Engineer: The surface this nanobody covers is a patch of helices and adjoining loops on a PIN domain-containing protein from Candidatus Kaiserbacteria, with aromatic side chains lying among charged ones.

The target sequence is: MESSRPEIILDSNVWIALFHEEDSQHDKACKLFDEITEHILVPEYVLIEVASVLKNYKRNAEALAFVRTTLENTVTLLPAGVLAHEAGALFCERNDRLTFIDTALLVLSREYRIITFDKALAKAMASV

The starting nanobody, numbered sequentially rather than by an antibody scheme, is: EVQLVESGGGLVQAGGSLRLSCVASGITIDDHALAWYRQPPGNERDWVATIRYGKTRYADSVKGRFTVSRDNAKNTLYLQMNSLEPEDTATYYCWDKWIGIWGQGTLVTVSS

Predicted structure:
């Protein structure tokens, strides 16, 4: 058994909802997470955003756990440098409300399944 | 080399109990999201239980009967299964959601 499974990326808002019990999407995130059997990948942009937001919510233990597990394992971290060029070009071309990180995920959605609670990103991924 | 190895399966009478273990090697599981899944004969894998940073969740079919736990010192995930029913017959797998690997599974057979 090994890496022939589909790969999946969770947007930052899914991770944040999972770790932050007071998030309105917490229960939805838990149910979704329980059912995922795909190999989960974490883009560096998502790592940075999740860690920063959890610290802002005073969820220090969760922020450290997320960072430690993502960085200390041999699997899952997608580098930002290669992605930045393509995401940057697309970001500069689009005239919409997507953030840079959303645009990076839009680029990745060509190759990976992306799970997000952001309706604008979901709509953008569906129209490509 | 990262591995997850399940053990503790076997044949048990309905109403009985078993404790499954999943020993991790090549990684430390302290903060990981870990889960148990089961694959009944001829069926797809179904989610059973998840543990992450001290929180646990269970499928409705096993709530109150199954308990997931972990021992960080032994780098081991457990599944305590009580009040077993024939419908619990399956190969049980542990899964590390961060690493995306499965163990080889351990067979549980519950006879009536």
């Amino acid at each position: 058994m090994e890496s022939s499974r589909p790969e999946i990326i969770l947007d930052s808002n899914v991770w944040i909802a999972l770790f932050h019990e007071e998030d309105s999407q917490h229960d939805k995130a838990c149910k979704l997470f329980d059912e995922i059997t795909e190999h989960i990948l974490v883009p560096e942009y998502v790592l940075i955003e999740v860690a920063s937001v959890l610290k802002n919510y005073k969820r220090n233990a969760e922020a450290l756990a997320f960072v430690r597990t993502t960085l200390e394992n041999t699997v899952t971290l997608l580098p930002a440098g290669v992605l930045a060029h393509e995401a940057g070009a697309l970001f500069c071309e689009r005239n919409d409300r997507l953030t840079f990180i959303d645009t990076a995920l839009l680029v990745l959605s060509r190759e990976y399944r992306i799970i997000t609670f952001d309706k604008a990103l979901a709509k953008a991924m569906a129209s490509v | 080399e990262v591995q997850l190895v399940e053990s503790g399966g076997g044949l048990v009478q309905a109403g009985g109990s078993l404790r499954l273990s999943c020993v991790a090697s090549g990684i430390t599981i302290d903060d990981h999201a870990l889960a148990w899944y089961r694959q009944p004969p001829g069926n797809e894998r179904d989610w059973v239980a998840t543990i992450r940073y001290g929180k646990t969740r269970y499928a409705d079919s096993v709530k109150g009967r199954f308990t997931v736990s972990r021992d960080n010192a032994k780098n081991t995930l457990y599944l305590q299964m009580n009040s077993l029913e024939p419908e619990d017959t399956a190969t049980y797998y542990c899964w590390d959601k961060w690493i995306g690997i499965w163990g080889q599974g351990t067979l549980v057979t519950v006879s009536s």

Analyst: All the structures and binding outcomes we discuss come from computation, not experiment. Each mutant is compared with the baseline, meaning the best design so far.

Engineer: Take D31->S in CDR1 with R52->G in CDR2. Binder D31 touches target A65 and forms a salt bridge with R68, while R52 lies against target L18 and F33 and hydrogen-bonds to the L18 backbone. What happens?

Analyst: Predicted affinity decreases, so the starting design remains the baseline. The mutant cannot be placed reliably on the target. Removing two polar links at once may be the cost, but neither substitution can be blamed individually.

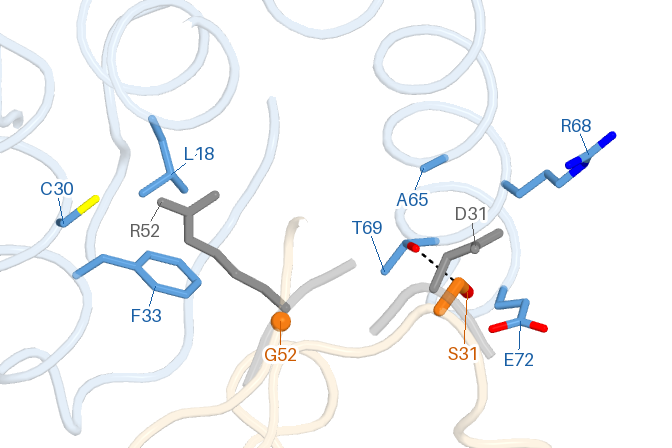
R52->G and D31->S, with old side chains in gray, new ones in orange, and target residues including L18, F33 and R68 in blue. The close-ups each come from a single predicted structure, whose polar contacts are dashed; the description keeps to bonds found in a majority of the models.

Engineer: What about T28->S in CDR1 with G100->A in CDR3? T28 has no lasting contact, and the G100 backbone hydrogen-bonds to target R5.

Analyst: This is a better predicted binder and becomes the baseline. S28 stays free, while A100 rests against target H39 in place of the R5 bond. The added methyl group plausibly supplies useful packing, though the pair isn't separated.

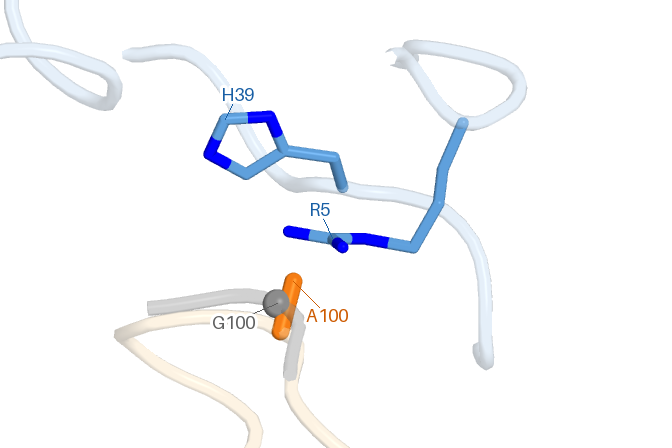
G100->A beside target R5 and H39.

Engineer: In CDR3, W98 contacts target W15, F66 and T69, and its backbone hydrogen-bonds to N73 and T76. How does W98->S fare?

Analyst: Predicted affinity is about the same, and the baseline keeps tryptophan. S98 only grazes target T76, and binder Y37 loses its bond to the target I36 backbone. The contacts don't explain why so much can go at so little cost.

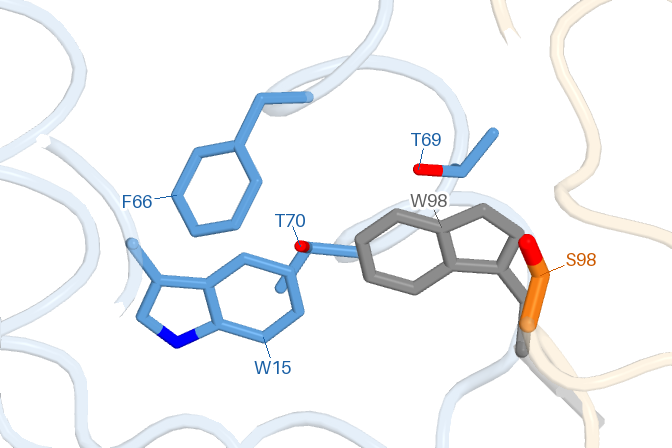
W98->S with target W15, F66, T69 and T70.

Engineer: R57 in CDR2 lies against target C30 and D34, forming a salt bridge with the latter. What does R57->F do?

Analyst: It makes a far poorer predicted binder and is dropped. No dependable bound arrangement emerges. A phenyl ring offers an aspartate neither positive charge nor hydrogen bond donors, which probably accounts for the loss.

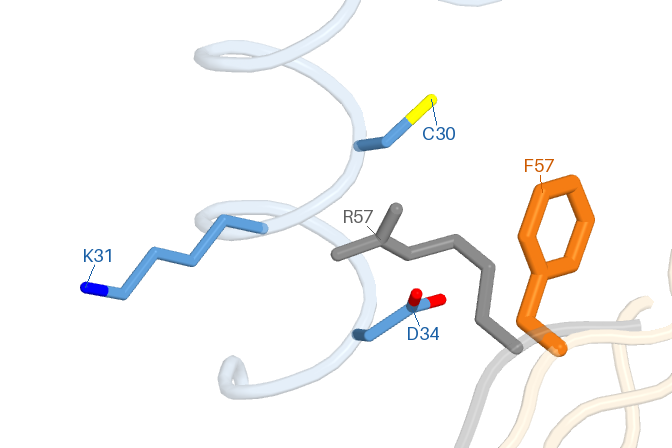
R57->F near target C30, K31 and D34.

Engineer: Consider K97->W and A100->Y, both in CDR3. K97 hydrogen-bonds to the backbone of target F33, D34 and I36 and touches F33 and D34; A100 touches target H39.

Analyst: Predicted affinity decreases sharply, and neither is kept. W97 reaches target I40 but loses the D34 bond, while Y100 bonds to the target T37 backbone and meets E38 and H39. Binder Y37 also loses its I36 bond, and binder R52 its F33 contact. The bulky rings may gain contacts by displacing their neighbours.

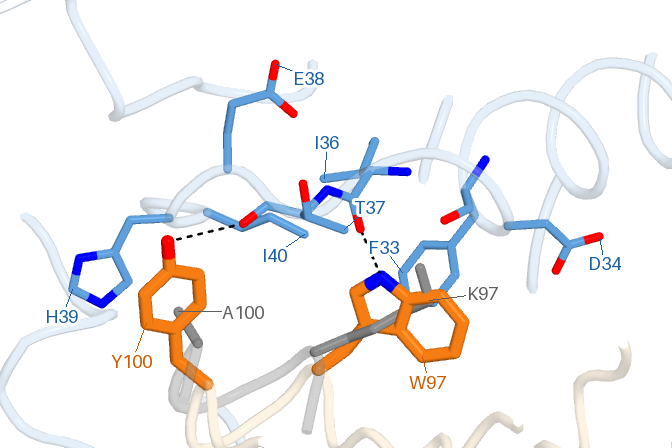
K97->W and A100->Y along the target stretch from F33 to I40.

Engineer: And R57->H with I101->M? R57 holds target C30 and D34, whereas I101 in CDR3 has no regular partner.

Analyst: That mutant is a much poorer predicted binder, so the baseline stands. H57 keeps C30 but loses D34, and M101 engages nothing consistently. Histidine is shorter than arginine and mostly neutral, making the missing salt bridge the likelier cause.

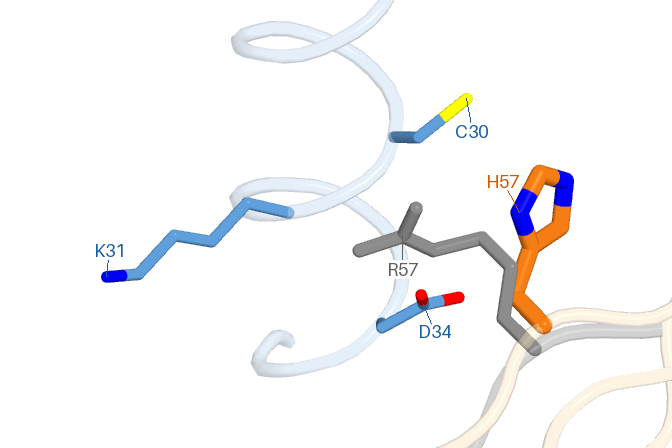
R57->H with target C30, K31 and D34.

Engineer: T50 in CDR2 hydrogen-bonds to target D34, and W95 in CDR3 leans on target T37. What comes of T50->K with W95->H?

Analyst: A large decrease in predicted affinity, and both are discarded. The binding geometry is uncertain. Lysine complements D34 in charge but may be too long for threonine's place; the smaller ring at 95 could also contribute.

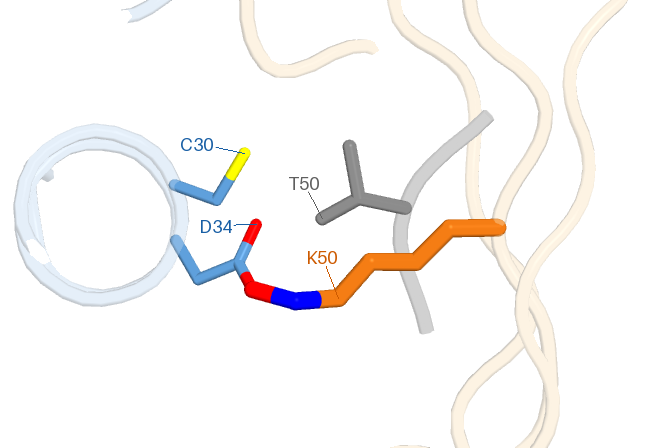
T50->K beside target C30 and D34.

Engineer: Within CDR2, K55 forms a salt bridge with target E21, as R57 does with D34. How about K55->S with R57->N?

Analyst: The result is a far poorer predicted binder, and it isn't carried forward. There is no trustworthy placement to inspect. Both replacements are short and neutral, so lost charge pairing is a reasonable inference, with each position's share unknown.

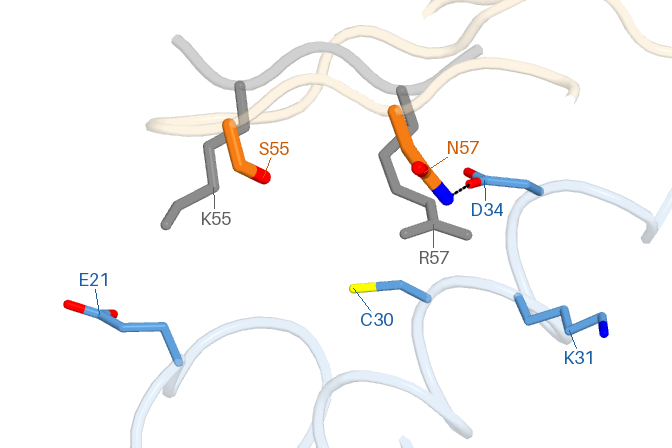
R57->N and K55->S with target E21, C30, K31 and D34.

Engineer: Now R52->G comes with K55->P. R52 contacts target L18 and F33, including the L18 backbone bond, and K55 pairs with target E21.

Analyst: Predicted affinity increases, and both join the baseline. G52 has no steady contact and P55 only brushes target E21 and H26, but binder Y53 now settles against target W15, L18 and F33. Glycine may clear room while proline shapes the loop, letting the tyrosine reach this hydrophobic patch. Given the earlier result alongside D31->S, glycine's value may depend on its company.

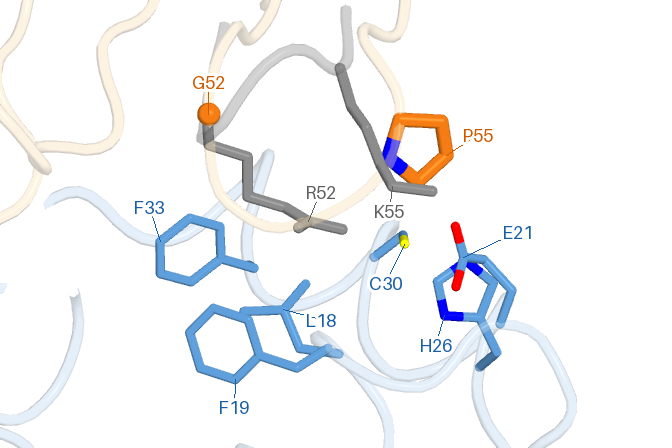
R52->G and K55->P near target L18, F19, E21, H26 and F33.

Engineer: In CDR1, I27 touches target T74, while H32 touches T69 and E72 and hydrogen-bonds to E72. What of I27->Y with H32->G?

Analyst: It is a poorer predicted binder, so we keep the baseline. Y27 makes no persistent contact, and G32 just skims target T69. Losing the histidine's bond and packing could explain it, as could losing the T74 contact.

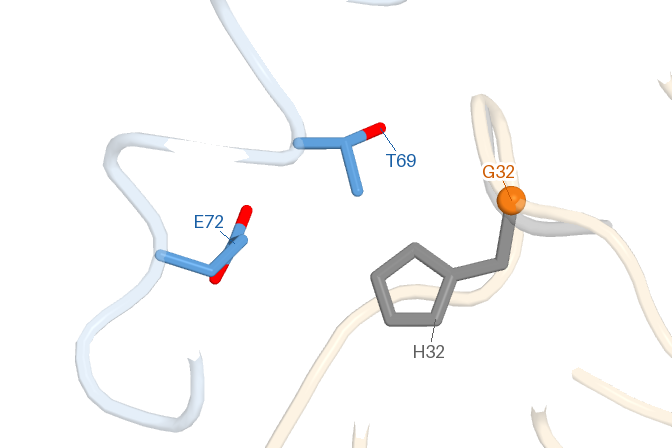
H32->G beside target T69 and E72.

Engineer: Suppose R57->K comes with W95->F. R57 still pairs with target D34 and touches C30, and W95 rests on target T37.

Analyst: Predicted affinity decreases greatly, and the pair is rejected. The mutant's position on the target is unresolved. Lysine retains the charge but lacks arginine's flat guanidinium group, which can engage both carboxylate oxygens. That may matter here, although W95->F prevents a clean conclusion.

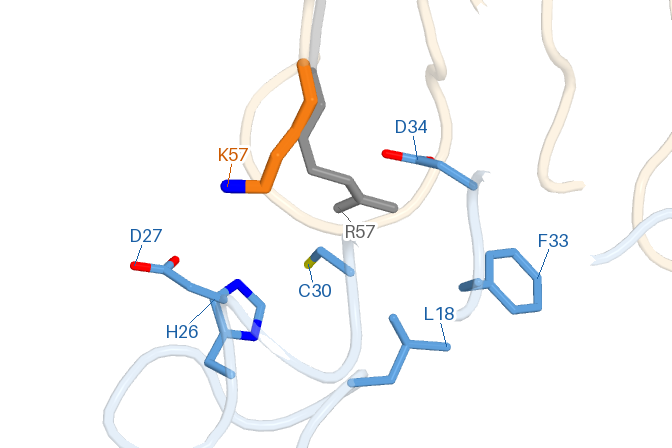
R57->K among target residues including C30, F33 and D34.

Engineer: In this baseline, binder W98 touches target W15, I40, V42, F66, T69, T70 and V75. What follows from W98->Y?

Analyst: A poorer predicted binder, so tryptophan stays. Y98 retains W15 and T69 and hydrogen-bonds to T70, but loses the other contacts. It probably fills this hydrophobic pocket less well. Serine's neutral result belongs to an earlier baseline, where W98 reaches less of the pocket, so size may count only in this setting.

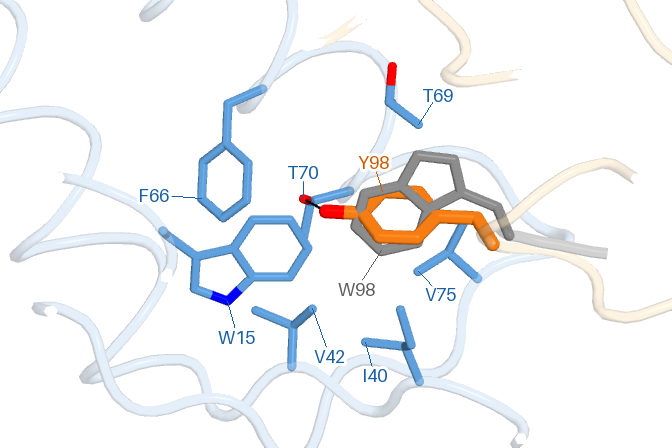
W98->Y with target W15, I40, V42, F66, T69, T70 and V75.

Engineer: How do D31->W and A33->R in CDR1 do? D31 touches target A65, pairs with R68 and bonds through its backbone to T69; binder A33 sits against target F33.

Analyst: There is a steep decrease in predicted affinity, leaving the baseline unchanged. The new contacts can't be assigned with confidence. Tryptophan removes the charge facing R68, and arginine may crowd a space suited to alanine.

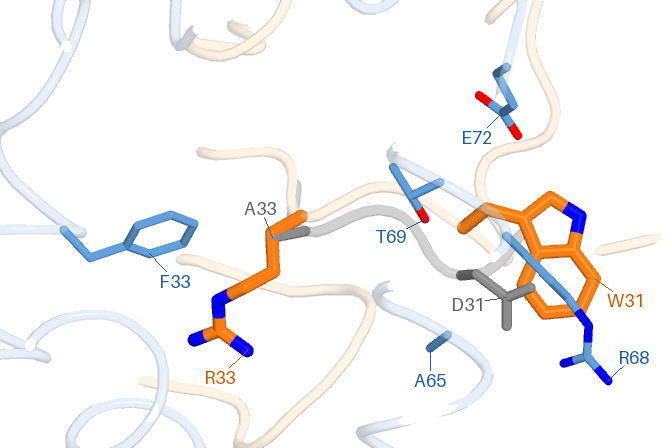
D31->W and A33->R laid onto the earlier design's pose, near target F33, A65, R68 and T69.

Engineer: Binder S28 lightly touches target E72, and R57 has its usual contacts with target C30 and D34. What about S28->K with R57->V?

Analyst: This one is a much poorer predicted binder and is set aside. No convincing complex is modelled. Valine has neither the reach nor the charge to pair with D34, which fits the other substitutions at 57, though K28 may contribute.

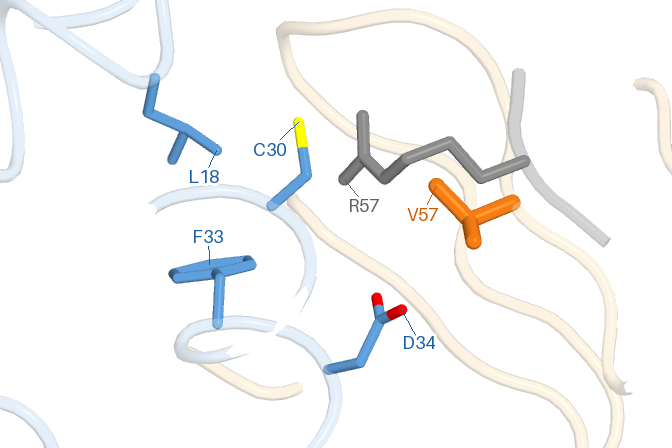
R57->V near target L18, C30, F33 and D34.

Engineer: And R57->E alone, at that same contact with target C30 and D34?

Analyst: Predicted affinity decreases by a wide margin, so arginine remains. Although the placement is unreliable, glutamate would bring a negative charge toward D34, presumably turning attraction into repulsion.

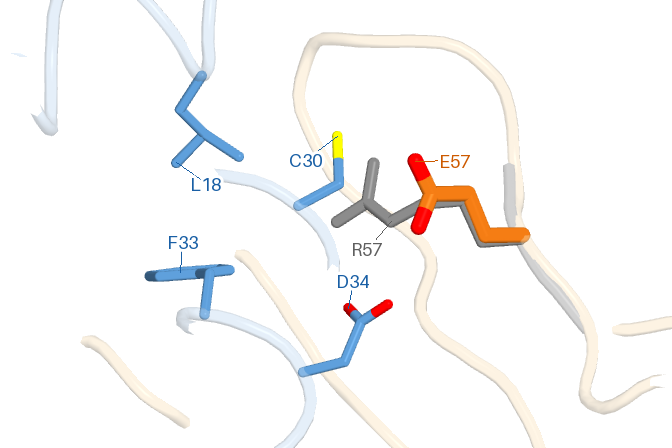
R57->E laid onto the earlier design's pose, with target L18, C30, F33 and D34.

Engineer: D31->V changes the binder residue that touches target A65, pairs with R68 and makes a backbone bond to T69. Where does that lead?

Analyst: To a poorer predicted binder, which isn't kept. V31 preserves the backbone bond and lies against A65, R68 and T69, but the salt bridge is gone. Nonpolar contact apparently doesn't compensate for the charge pair.

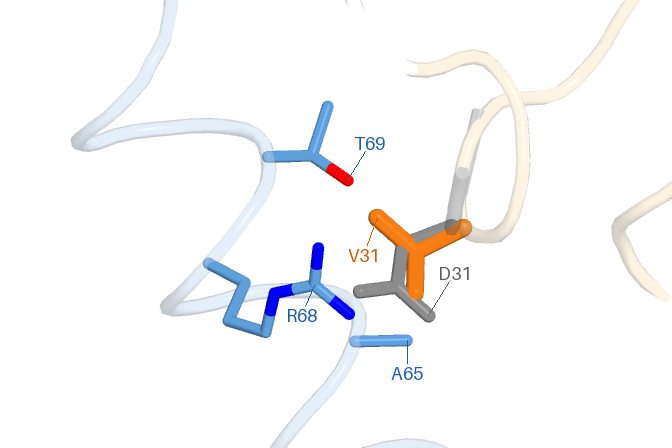
D31->V beside target A65, R68 and T69.

Engineer: P55->K and A100->G restore two starting residues. P55 has only glancing contact with target E21 and H26, and A100 touches target H39. What is the effect?

Analyst: Predicted affinity decreases markedly, and the baseline keeps P55 and A100. K55 touches and hydrogen-bonds to target H26, G100 has no stable contact, and binder Y53 loses target W15. This supports a role for proline's loop constraint, alanine's packing or both.

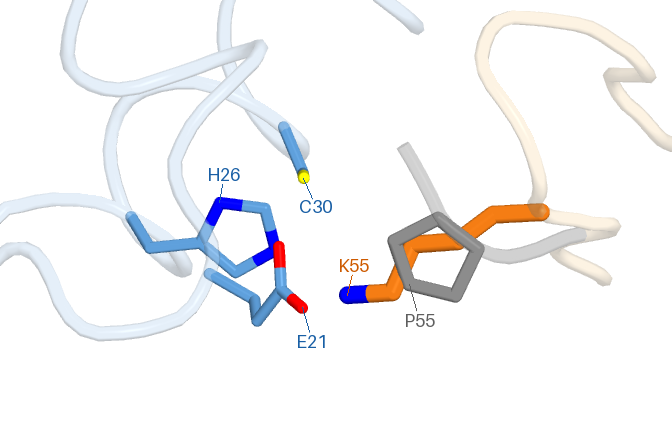
P55->K with target E21, H26 and C30.

Engineer: D30 in CDR1 has no sustained contact with the target. What does D30->E give?

Analyst: Essentially unchanged predicted affinity, so D30 stays. E30 also finds no partner, as might be expected from lengthening an acidic side chain away from the interface.

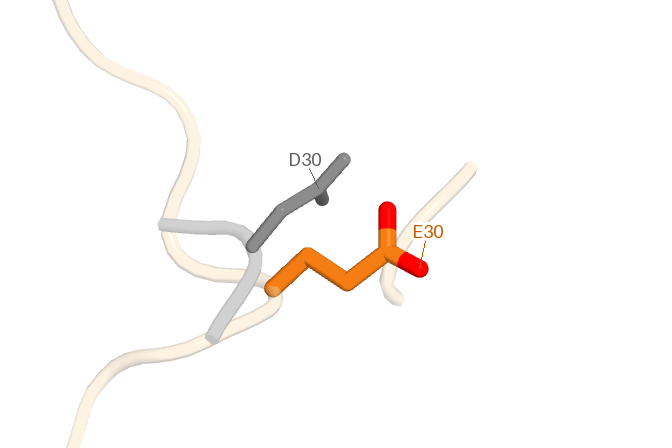
D30->E, with no target residue close enough to be drawn.

Engineer: I99 in CDR3 also lacks a steady contact in this baseline. What does I99->V give?

Analyst: A better predicted binder, which becomes the baseline. V99 has no steady contact either, so the contacts don't explain the gain. An effect on the loop next to W98 is possible but speculative.

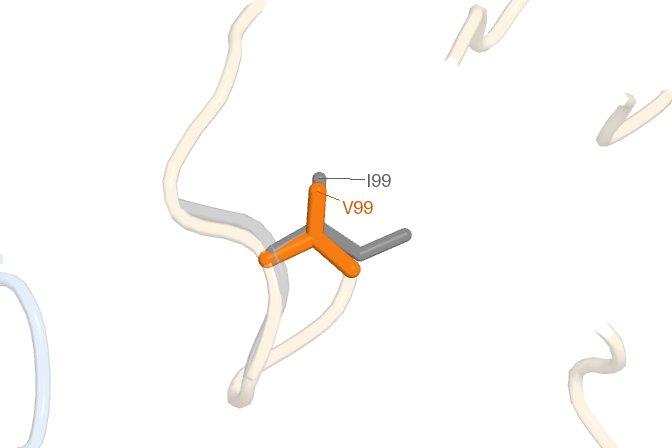
I99->V, with no target residue near enough to appear.

Engineer: Which design is best overall?

Analyst: The one carrying T28->S, R52->G, K55->P, I99->V and G100->A. It is a far better predicted binder than the start, and its interface is modelled with confidence.

Its sequence is: EVQLVESGGGLVQAGGSLRLSCVASGISIDDHALAWYRQPPGNERDWVATIGYGPTRYADSVKGRFTVSRDNAKNTLYLQMNSLEPEDTATYYCWDKWVAIWGQGTLVTVSS

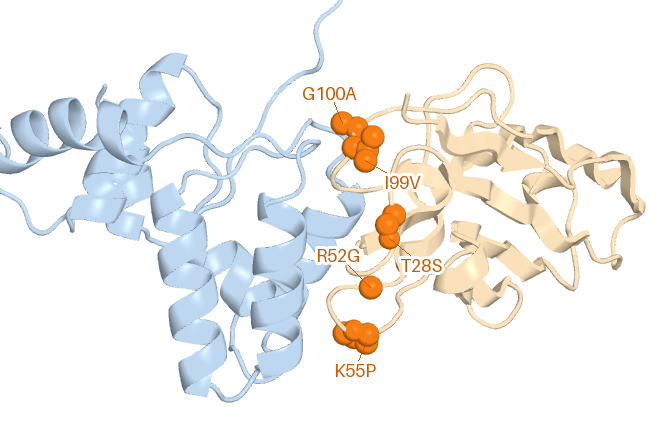
The whole final complex, with the target pale blue, the binder pale orange and side chains that differ from the start as orange spheres.

Engineer: So what does this target want from a binder?

Analyst: The predictions favor a polar grip around target D34. Binder R57 supplies the salt bridge, T50 adds a hydrogen bond, and Y37 and K97 bond to the nearby backbone, with W47 against D34 and W95 and W102 against target T37. Arginine at 57 is the clearest preference: every mutant replacing it is a far poorer predicted binder, though only phenylalanine and glutamate appear alone.

They also favor aromatic side chains on the hydrophobic patches, with binder W98 in the pocket around target W15 and F66, and Y53 against target L18, F19 and F33, apparently helped by G52 and P55 together. In CDR1, acidic D31 suits target R68, and H32 offers target E72 a hydrogen bond. The compact V99 and A100 are favored in CDR3.

The predictions argue against removing the charges at 57 and 31, or shrinking W98 once it fills its pocket. With less certainty, because those substitutions come in pairs, they also discourage bulkier side chains at binder positions 33, 50, 97 and 100, and smaller rings at 95.